The binder covers a surface of strands, loops and a short helical stretch on the molybdopterin synthase sulfur carrier subunit from the Terrabacteria group. Hydrophobic side chains share this surface with both basic and acidic ones. The binder is an 81-residue minibinder that meets it mainly through two helices. Every structure here, and every gain, loss or neutral effect, is a computational estimate rather than a measurement.

Target sequence: MSQVTVLLRGAYRDFAGRSRMSVDAATVGEALERAIEACPALRERVRDEHGRLREHLNVFANDEDIRRLDGERTALNEGDIVHLIPAISGG

Starting binder, the first parent sequence: GDNAIVTIRLSDDDGNRLTVRFRVSDMTPEKQAAVARRIARIFGDLRYVLAYYDVLSRVAELRAAGELGDEEFRIRIPKRQ

Folding the sequences together gives this model.
């Protein structure tokens, strides 16, 4: 487990009523679940009905899009930052 | 306040430049995202999008504290290997 920061950008900040939270997580997927546990309204904005990440959400671990890493299985280190950003591109 | 005008000047070492200027009260999440897409297209380096959202977060913090006046921010990210 690593203590990491989840940063909520754009509409995610407005929806959650906060811009950040600190969570203990070993992977990006765990960090997202901890954030949803802290702010349950995020679940349907982050996940679709199948439990997958929404197409309209980009998730970054530090400065890298997790789709270029291991997705939700991307490992996190102490002090890492997970960004939730409204979609940057359609493709 | 909400009538404050924020200017964000972005540039890189390849000569790409963008100035984003907005009244805080006019800046919806949809408009924020549209600007982010434009930044991504112009700079090709998604660190510029992250820095842009950091600025928006700082603006929101200043606004919440009652300390927001007209602000200018500059974003220039050195290239990496």

## Trial 1: R41K

Binder Arg41, in helix 1, has no steady contact with the target. As a result of R41K, predicted affinity holds. Lysine makes no lasting contact either, which probably explains the tolerance. The substitution is not carried forward.

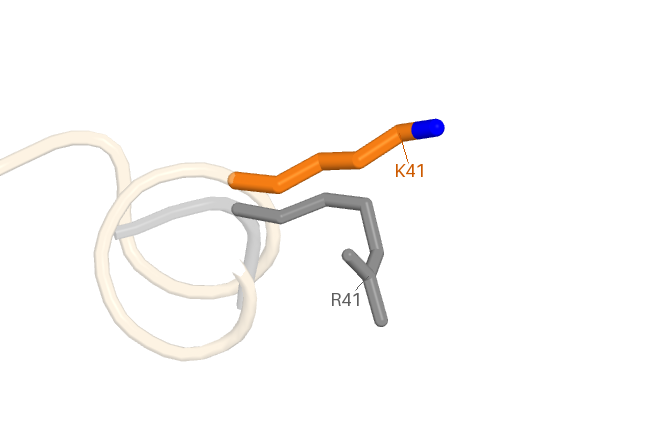
R41K, with no target residue near enough to draw; close-ups show the old side chain in gray, the new one in orange and target residues in blue. The close-ups each come from a single predicted structure, whose polar contacts are dashed; a bond that most other predictions lack is treated as absent in the text.

## Trial 2: R37F

Binder Arg37, in helix 1, rests against target Ile88. For the R37F variant, we'd expect binding to be weaker than the parent sequence's. The variant cannot be placed reliably on the target, so there are no new contacts to explain the loss.

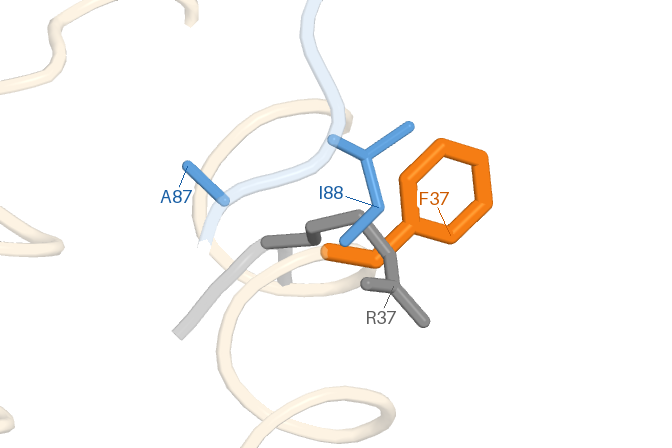
R37F, with target Ala87 and Ile88.

## Trial 3: L50E

Binder Leu50, in helix 2, lies against target Phe60, Asp63 and His83. Predicted binding after L50E: reduced. No dependable bound arrangement emerges, but a carboxylate is plausibly a poor match for a site lined by an aromatic ring and another acid.

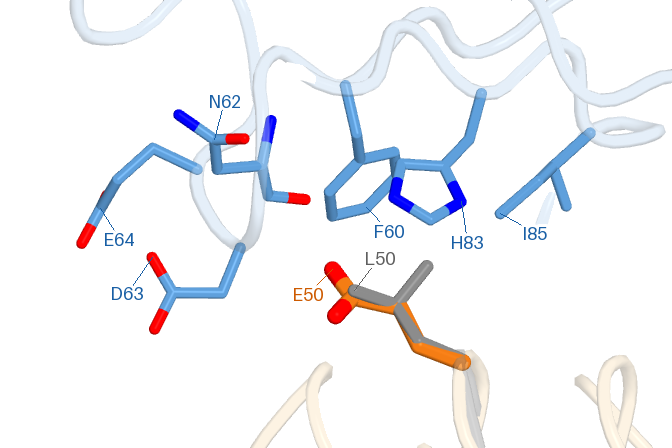
L50E laid onto the parent's pose, with target Phe60, Asp63, His83 and their neighbors.

## Trial 4: L10F+S57D

Binder Leu10, in strand 1, makes no steady target contact, while Ser57, in helix 2, hydrogen-bonds to target Arg9. With L10F+S57D, computed affinity improves, and the variant becomes the parent sequence. Phe10 stays out of contact, but Asp57 forms salt bridges with target Arg9 and Arg13. Placing an acid by two arginines is the likely benefit, although neither substitution is tested alone.

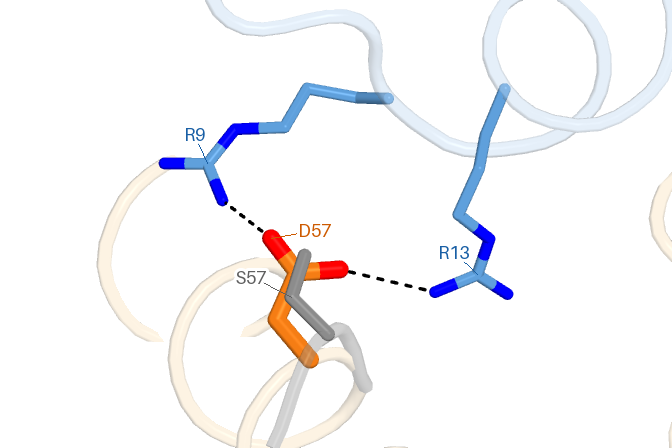
S57D, with target Arg9 and Arg13.

## Trial 5: R47L

Binder Arg47, in helix 2, leans on target Asp63. When R47L is modeled, the complex is strongly destabilized. Leucine still touches Asp63, but binder Arg80, in a loop, loses the salt bridges it makes in the parent to target Asp63 and Glu64. Removing a positive charge beside this acidic loop may unsettle the surrounding polar network.

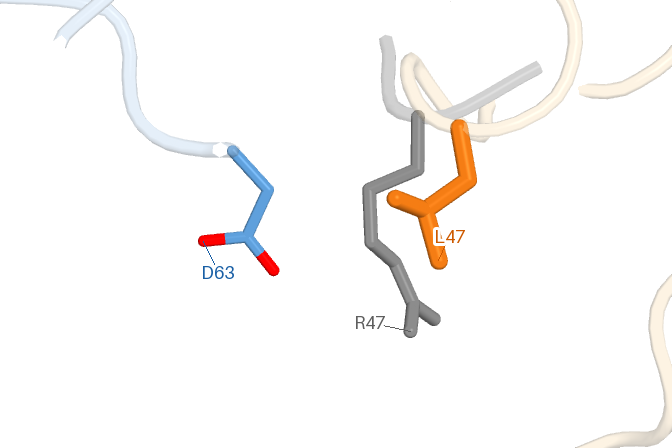
R47L, with target Asp63.

## Trial 6: L46M+R47K

In the parent's helix 2, Leu46 touches target Phe60 and Arg47 touches target Asp63. As a result of L46M+R47K, predicted affinity decreases. Met46 reaches target Phe60 and Ile88, and Lys47 forms a salt bridge with Asp63, but binder Arg80 loses its bridge to target Glu64. That loss may outweigh the new contacts, though either substitution could be responsible.

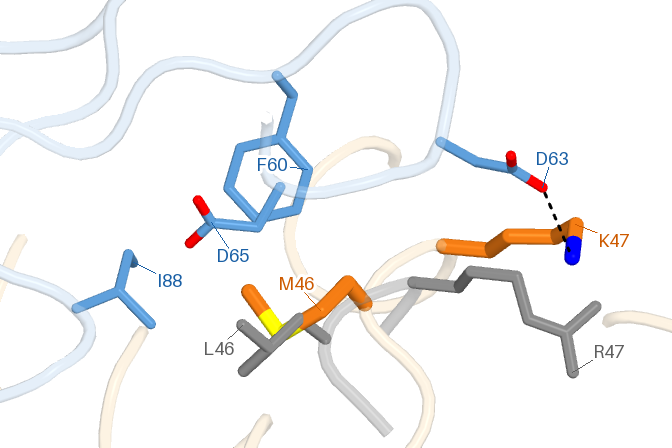
L46M+R47K, with target Phe60, Asp63, Asp65 and Ile88.

## Trial 7: D57E

Binder Asp57 pairs with target Arg9 and Arg13. For the D57E variant, we'd expect binding on par with the parent sequence's. The longer acid switches partners, forming a hydrogen bond to target Ser19 and a salt bridge with target Arg20. The exchange appears roughly even, and the parent keeps Asp57.

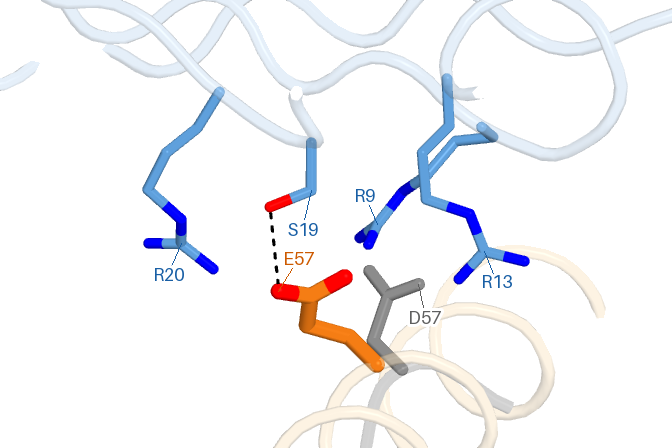
D57E, with target Arg9, Arg13, Ser19 and Arg20.

## Trial 8: R80H

Binder Arg80 forms salt bridges with target Asp63 and Glu64. Modeled binding after R80H: reduced. Histidine has no steady hold on the target. Shorter and mostly uncharged at neutral pH, it probably lacks both the reach and the charge to engage these acids.

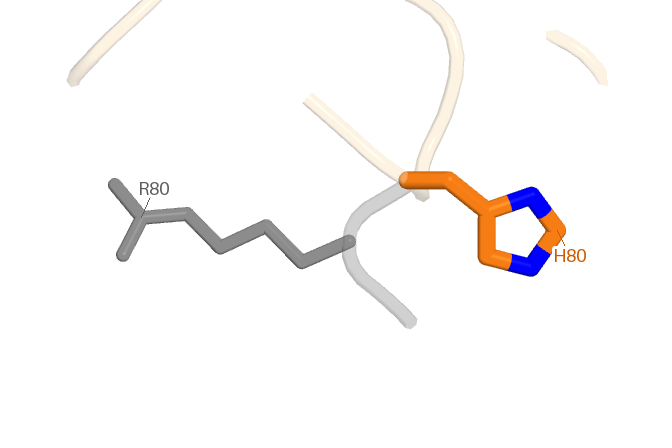
R80H, with the old binder laid onto the new pose and no target residue near enough to draw.

## Trial 9: A60E+E61D

In binder helix 2, Ala60 grazes target Arg13 and Glu61 only brushes target Arg20. With A60E+E61D, computed affinity improves, and both substitutions enter the parent sequence. Glu60 now lies against target Arg13, and Asp61 forms a salt bridge with the same arginine. Gathering negative charge around it probably helps, but the separate contributions are unknown.

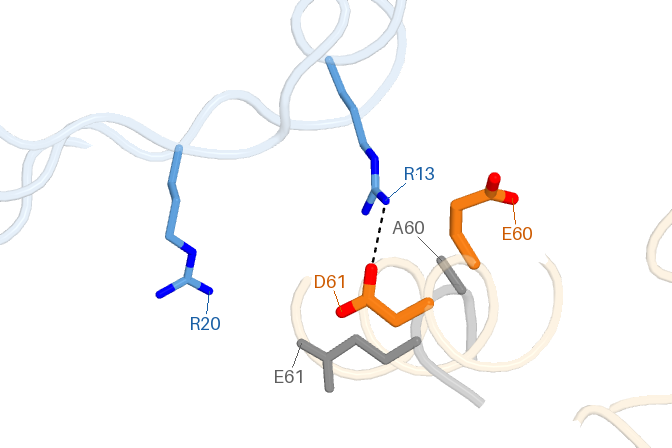
A60E+E61D, with target Arg13 and Arg20.

## Trial 10: L46W

Binder Leu46 sits against target Phe60. When L46W is modeled, the complex is greatly destabilized. Tryptophan touches target Phe60 and Ile88, while binder Leu50 loses contact with Phe60. The bulky indole may keep helix 2 from seating well, despite touching more of the target itself.

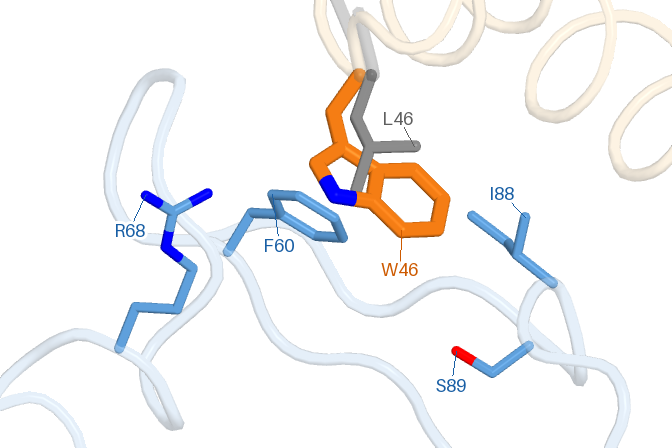
L46W, with target Phe60, Arg68, Ile88 and Ser89.

## Trial 11: R37K+D57H

Binder Arg37 contacts target Ile88, and binder Asp57 bridges target Arg9 and Arg13. As a result of R37K+D57H, predicted affinity decreases sharply. Lys37 keeps the Ile88 contact, but His57 only skims target Arg13, Ser19 and Arg20, and binder Asp61 loses its bridge to Arg13. The missing charge pairs are a likely cause, although a cost from R37K cannot be excluded.

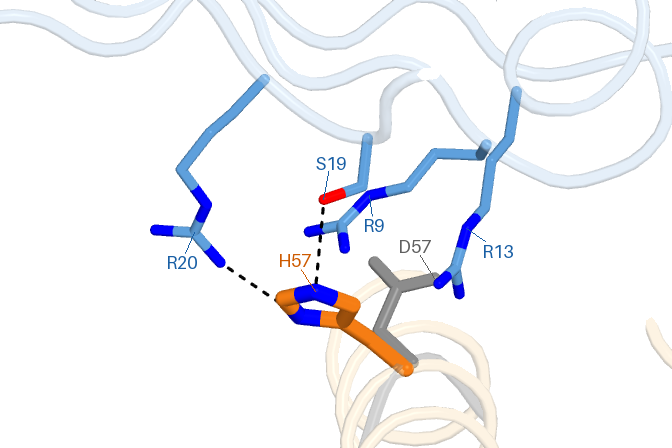
D57H, with target Arg9, Arg13, Ser19 and Arg20.

## Trial 12: Q32L+R37Q

In binder helix 1, Gln32 just reaches target Gly10 and Arg37 rests on target Ile88. Predicted binding after Q32L+R37Q: greatly reduced. Leu32 has no steady contact, Gln37 still meets Ile88, and binder Pro29 comes away from target Ala11. Helix 1 may sit less well, through either substitution or both.

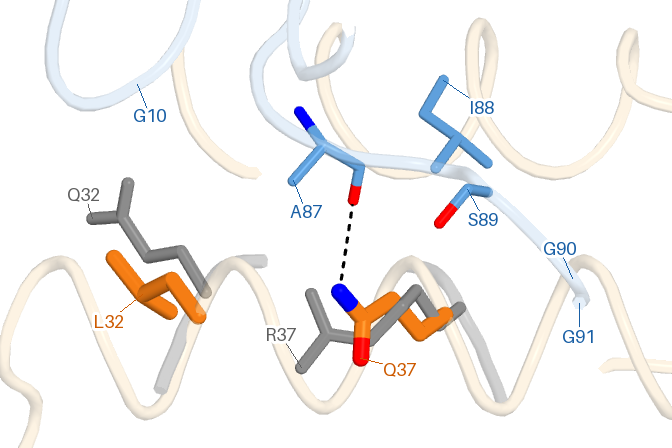
Q32L+R37Q, with target Gly10 and the stretch from Ala87 to Gly91.

## Trial 13: Y53F

Binder Tyr53, in helix 2, lies against target Arg9 and Ile85. With Y53F, computed affinity worsens markedly. Phenylalanine keeps both contacts and adds target Pro86, and binder Arg37 gains contact with target Ala87. These contacts do not explain the drop. The hydroxyl is the only group removed, so its polarity may matter here.

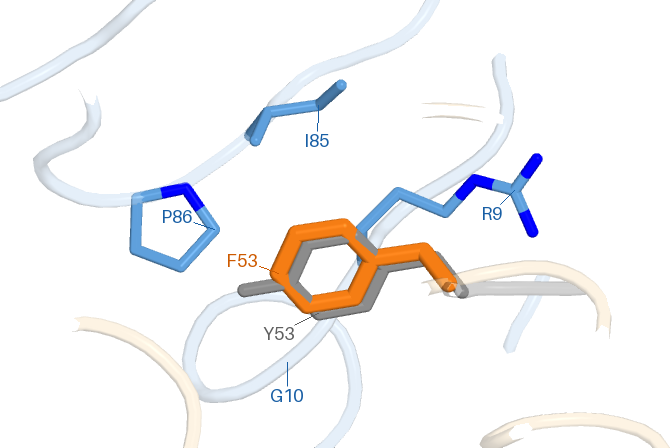
Y53F, with target Arg9, Gly10, Ile85 and Pro86.

## Trial 14: R47P

Binder Arg47 contacts target Asp63. When R47P is modeled, the complex is destabilized. Pro47 has no steady target contact, binder Leu50 leaves target Phe60 and Asp63, and binder Arg80 loses its bridge to Asp63. New contacts, from binder Ala40 to target Ile88 and from binder Leu46 to target Asp63, apparently fail to compensate. Proline removes the charge and may also distort the helix.

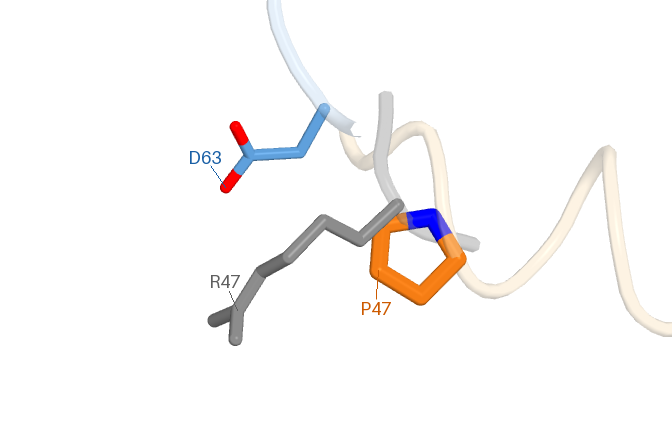
R47P, with target Asp63.

## Trial 15: R47N

Asparagine now replaces the same binder arginine beside target Asp63. As a result of R47N, predicted affinity decreases. Asn47 scarcely reaches Asp63, binder Leu46 picks up contact with that acid, and binder Leu50 loses target Phe60. Together with the leucine and proline variants, this suggests that a long, positively charged side chain suits position 47.

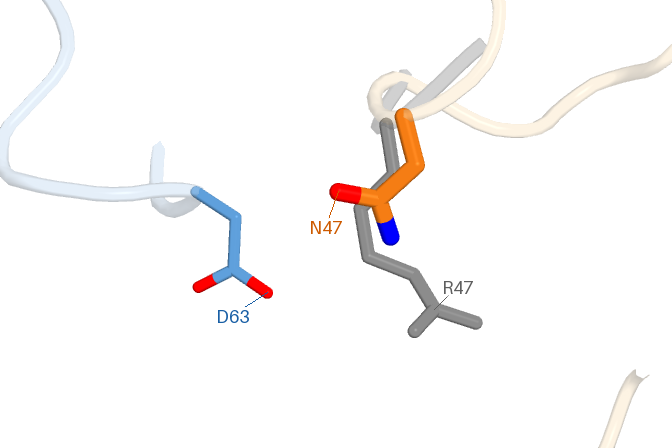
R47N, with target Asp63.

## Trial 16: P29D+V49T

Binder Pro29, in helix 1, touches target Ala11, and Val49, in helix 2, touches target Ile88. For the P29D+V49T variant, we'd expect weaker binding than the parent sequence's. Both contacts persist, but Asp29 sits near the like charge of target Asp14, and Thr49 brings a hydroxyl to a hydrophobic contact. Either mismatch could account for the loss.

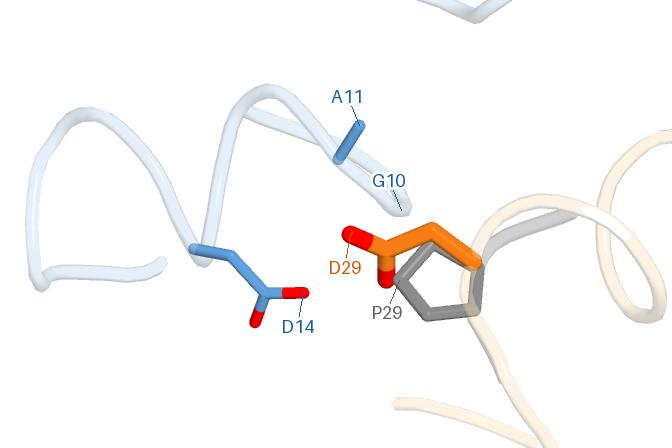
P29D, with target Gly10, Ala11 and Asp14.

## Trial 17: P29N+L46F

Binder Pro29 meets target Ala11, and binder Leu46 meets target Phe60. Predicted binding after P29N+L46F: about unchanged. Asn29 keeps the Ala11 contact and hydrogen-bonds to target Asp14, while Phe46 touches target Phe60 and Ile88. The substitutions may each be neutral or may offset one another. Neither is carried forward.

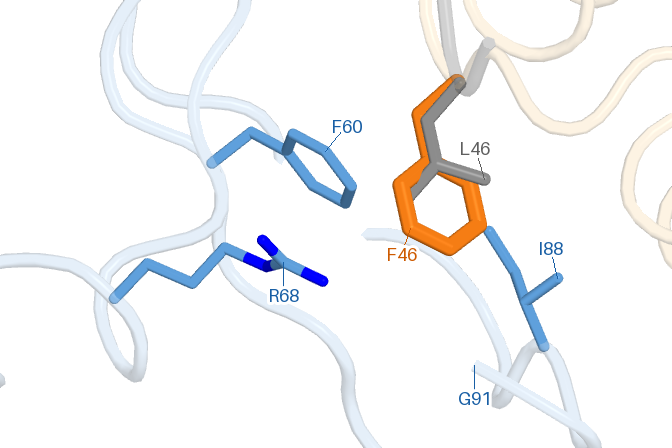
L46F, with target Phe60, Arg68, Ile88 and Gly91.

## Trial 18: L46A

Binder Leu46, against target Phe60, is trimmed to alanine. With L46A, computed affinity improves, and the variant becomes the parent sequence. Ala46 still touches Phe60, and binder Ala40, in helix 1, now meets target Ile88. A smaller side chain may let the helices settle closer to the target, which would also fit the large penalty for tryptophan.

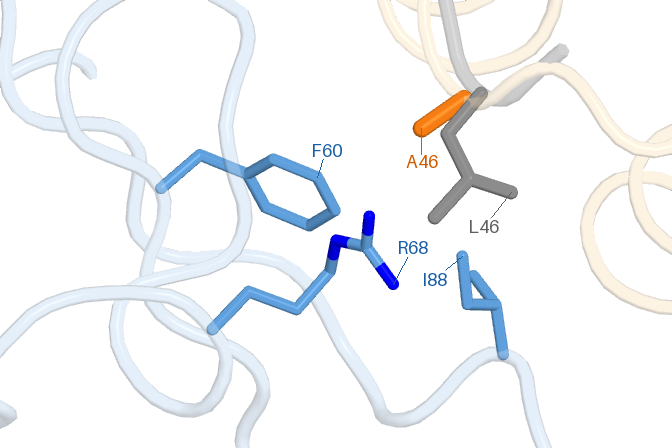
L46A, with target Phe60, Arg68 and Ile88.

## Trial 19: P29L+R37Q

Binder Pro29 rests on target Ala11, and binder Arg37 on target Ile88. When P29L+R37Q is modeled, the complex is strongly destabilized. Leu29 spreads over target Gly10, Ala11 and Asp14, while Gln37 trades the Ile88 contact for a hydrogen bond to the backbone of target Ala87. Both variants containing R37Q fare much worse, which casts suspicion on it, but it is never tested alone.

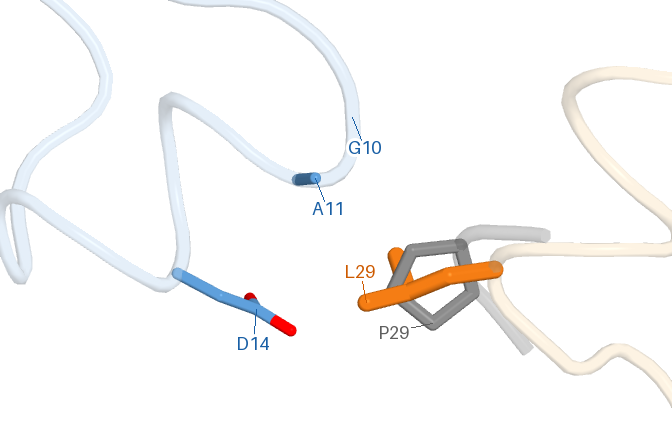
P29L, with target Gly10, Ala11 and Asp14.

## What this target wants from a binder

The best design is the variant from trial 18. It carries L10F+L46A+S57D+A60E+E61D and is predicted to bind far better than the starting binder, with a confidently modeled interface.

Final binder sequence: GDNAIVTIRFSDDDGNRLTVRFRVSDMTPEKQAAVARRIARIFGDARYVLAYYDVLDRVEDLRAAGELGDEEFRIRIPKRQ

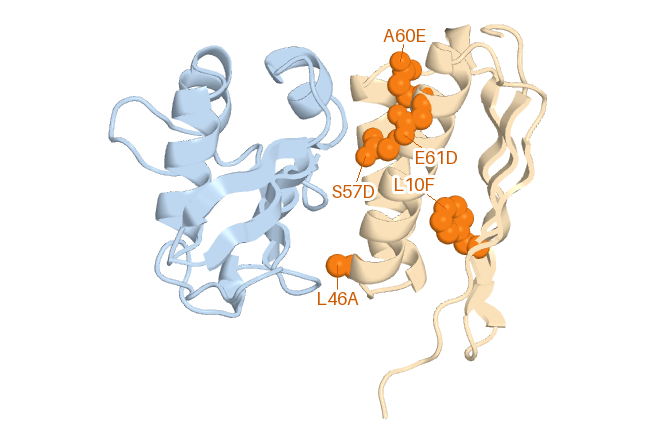
The final complex, with the target in pale blue, the binder in pale orange and side chains that differ from the start as orange spheres.

The predictions favor complementary charge at two patches. The target's basic patch suits acids on binder helix 2: Asp54 pairs with target Arg9, Asp57 pairs with target Arg9 and Arg13, and Glu60, introduced together with Asp61, lies against Arg13. Glutamate serves about as well as aspartate at position 57. The target's acidic loop, at Asp63 and Glu64, suits arginines at binder positions 47 and 80, and every variant replacing either fares worse.

Elsewhere, the predictions favor close packing without excess bulk. Binder Ala46 meets target Phe60, binder Leu50 covers target Asp63 and His83, and binder Tyr53, with its hydroxyl intact, lies on target Arg9 and Ile85. Binder Arg37, Ala40 and Val49 gather around target Ile88, while binder Pro29 rests on target Ala11.

In the binder, the predictions argue against tryptophan at 46, glutamate at 50, and phenylalanine at 37 or 53. With less certainty, because they come from paired substitutions, they also disfavor histidine at 57, glutamine at 37 and an acid at 29 beside target Asp14. Extra contacts alone are a poor guide, since several variants gain them and still lose predicted affinity.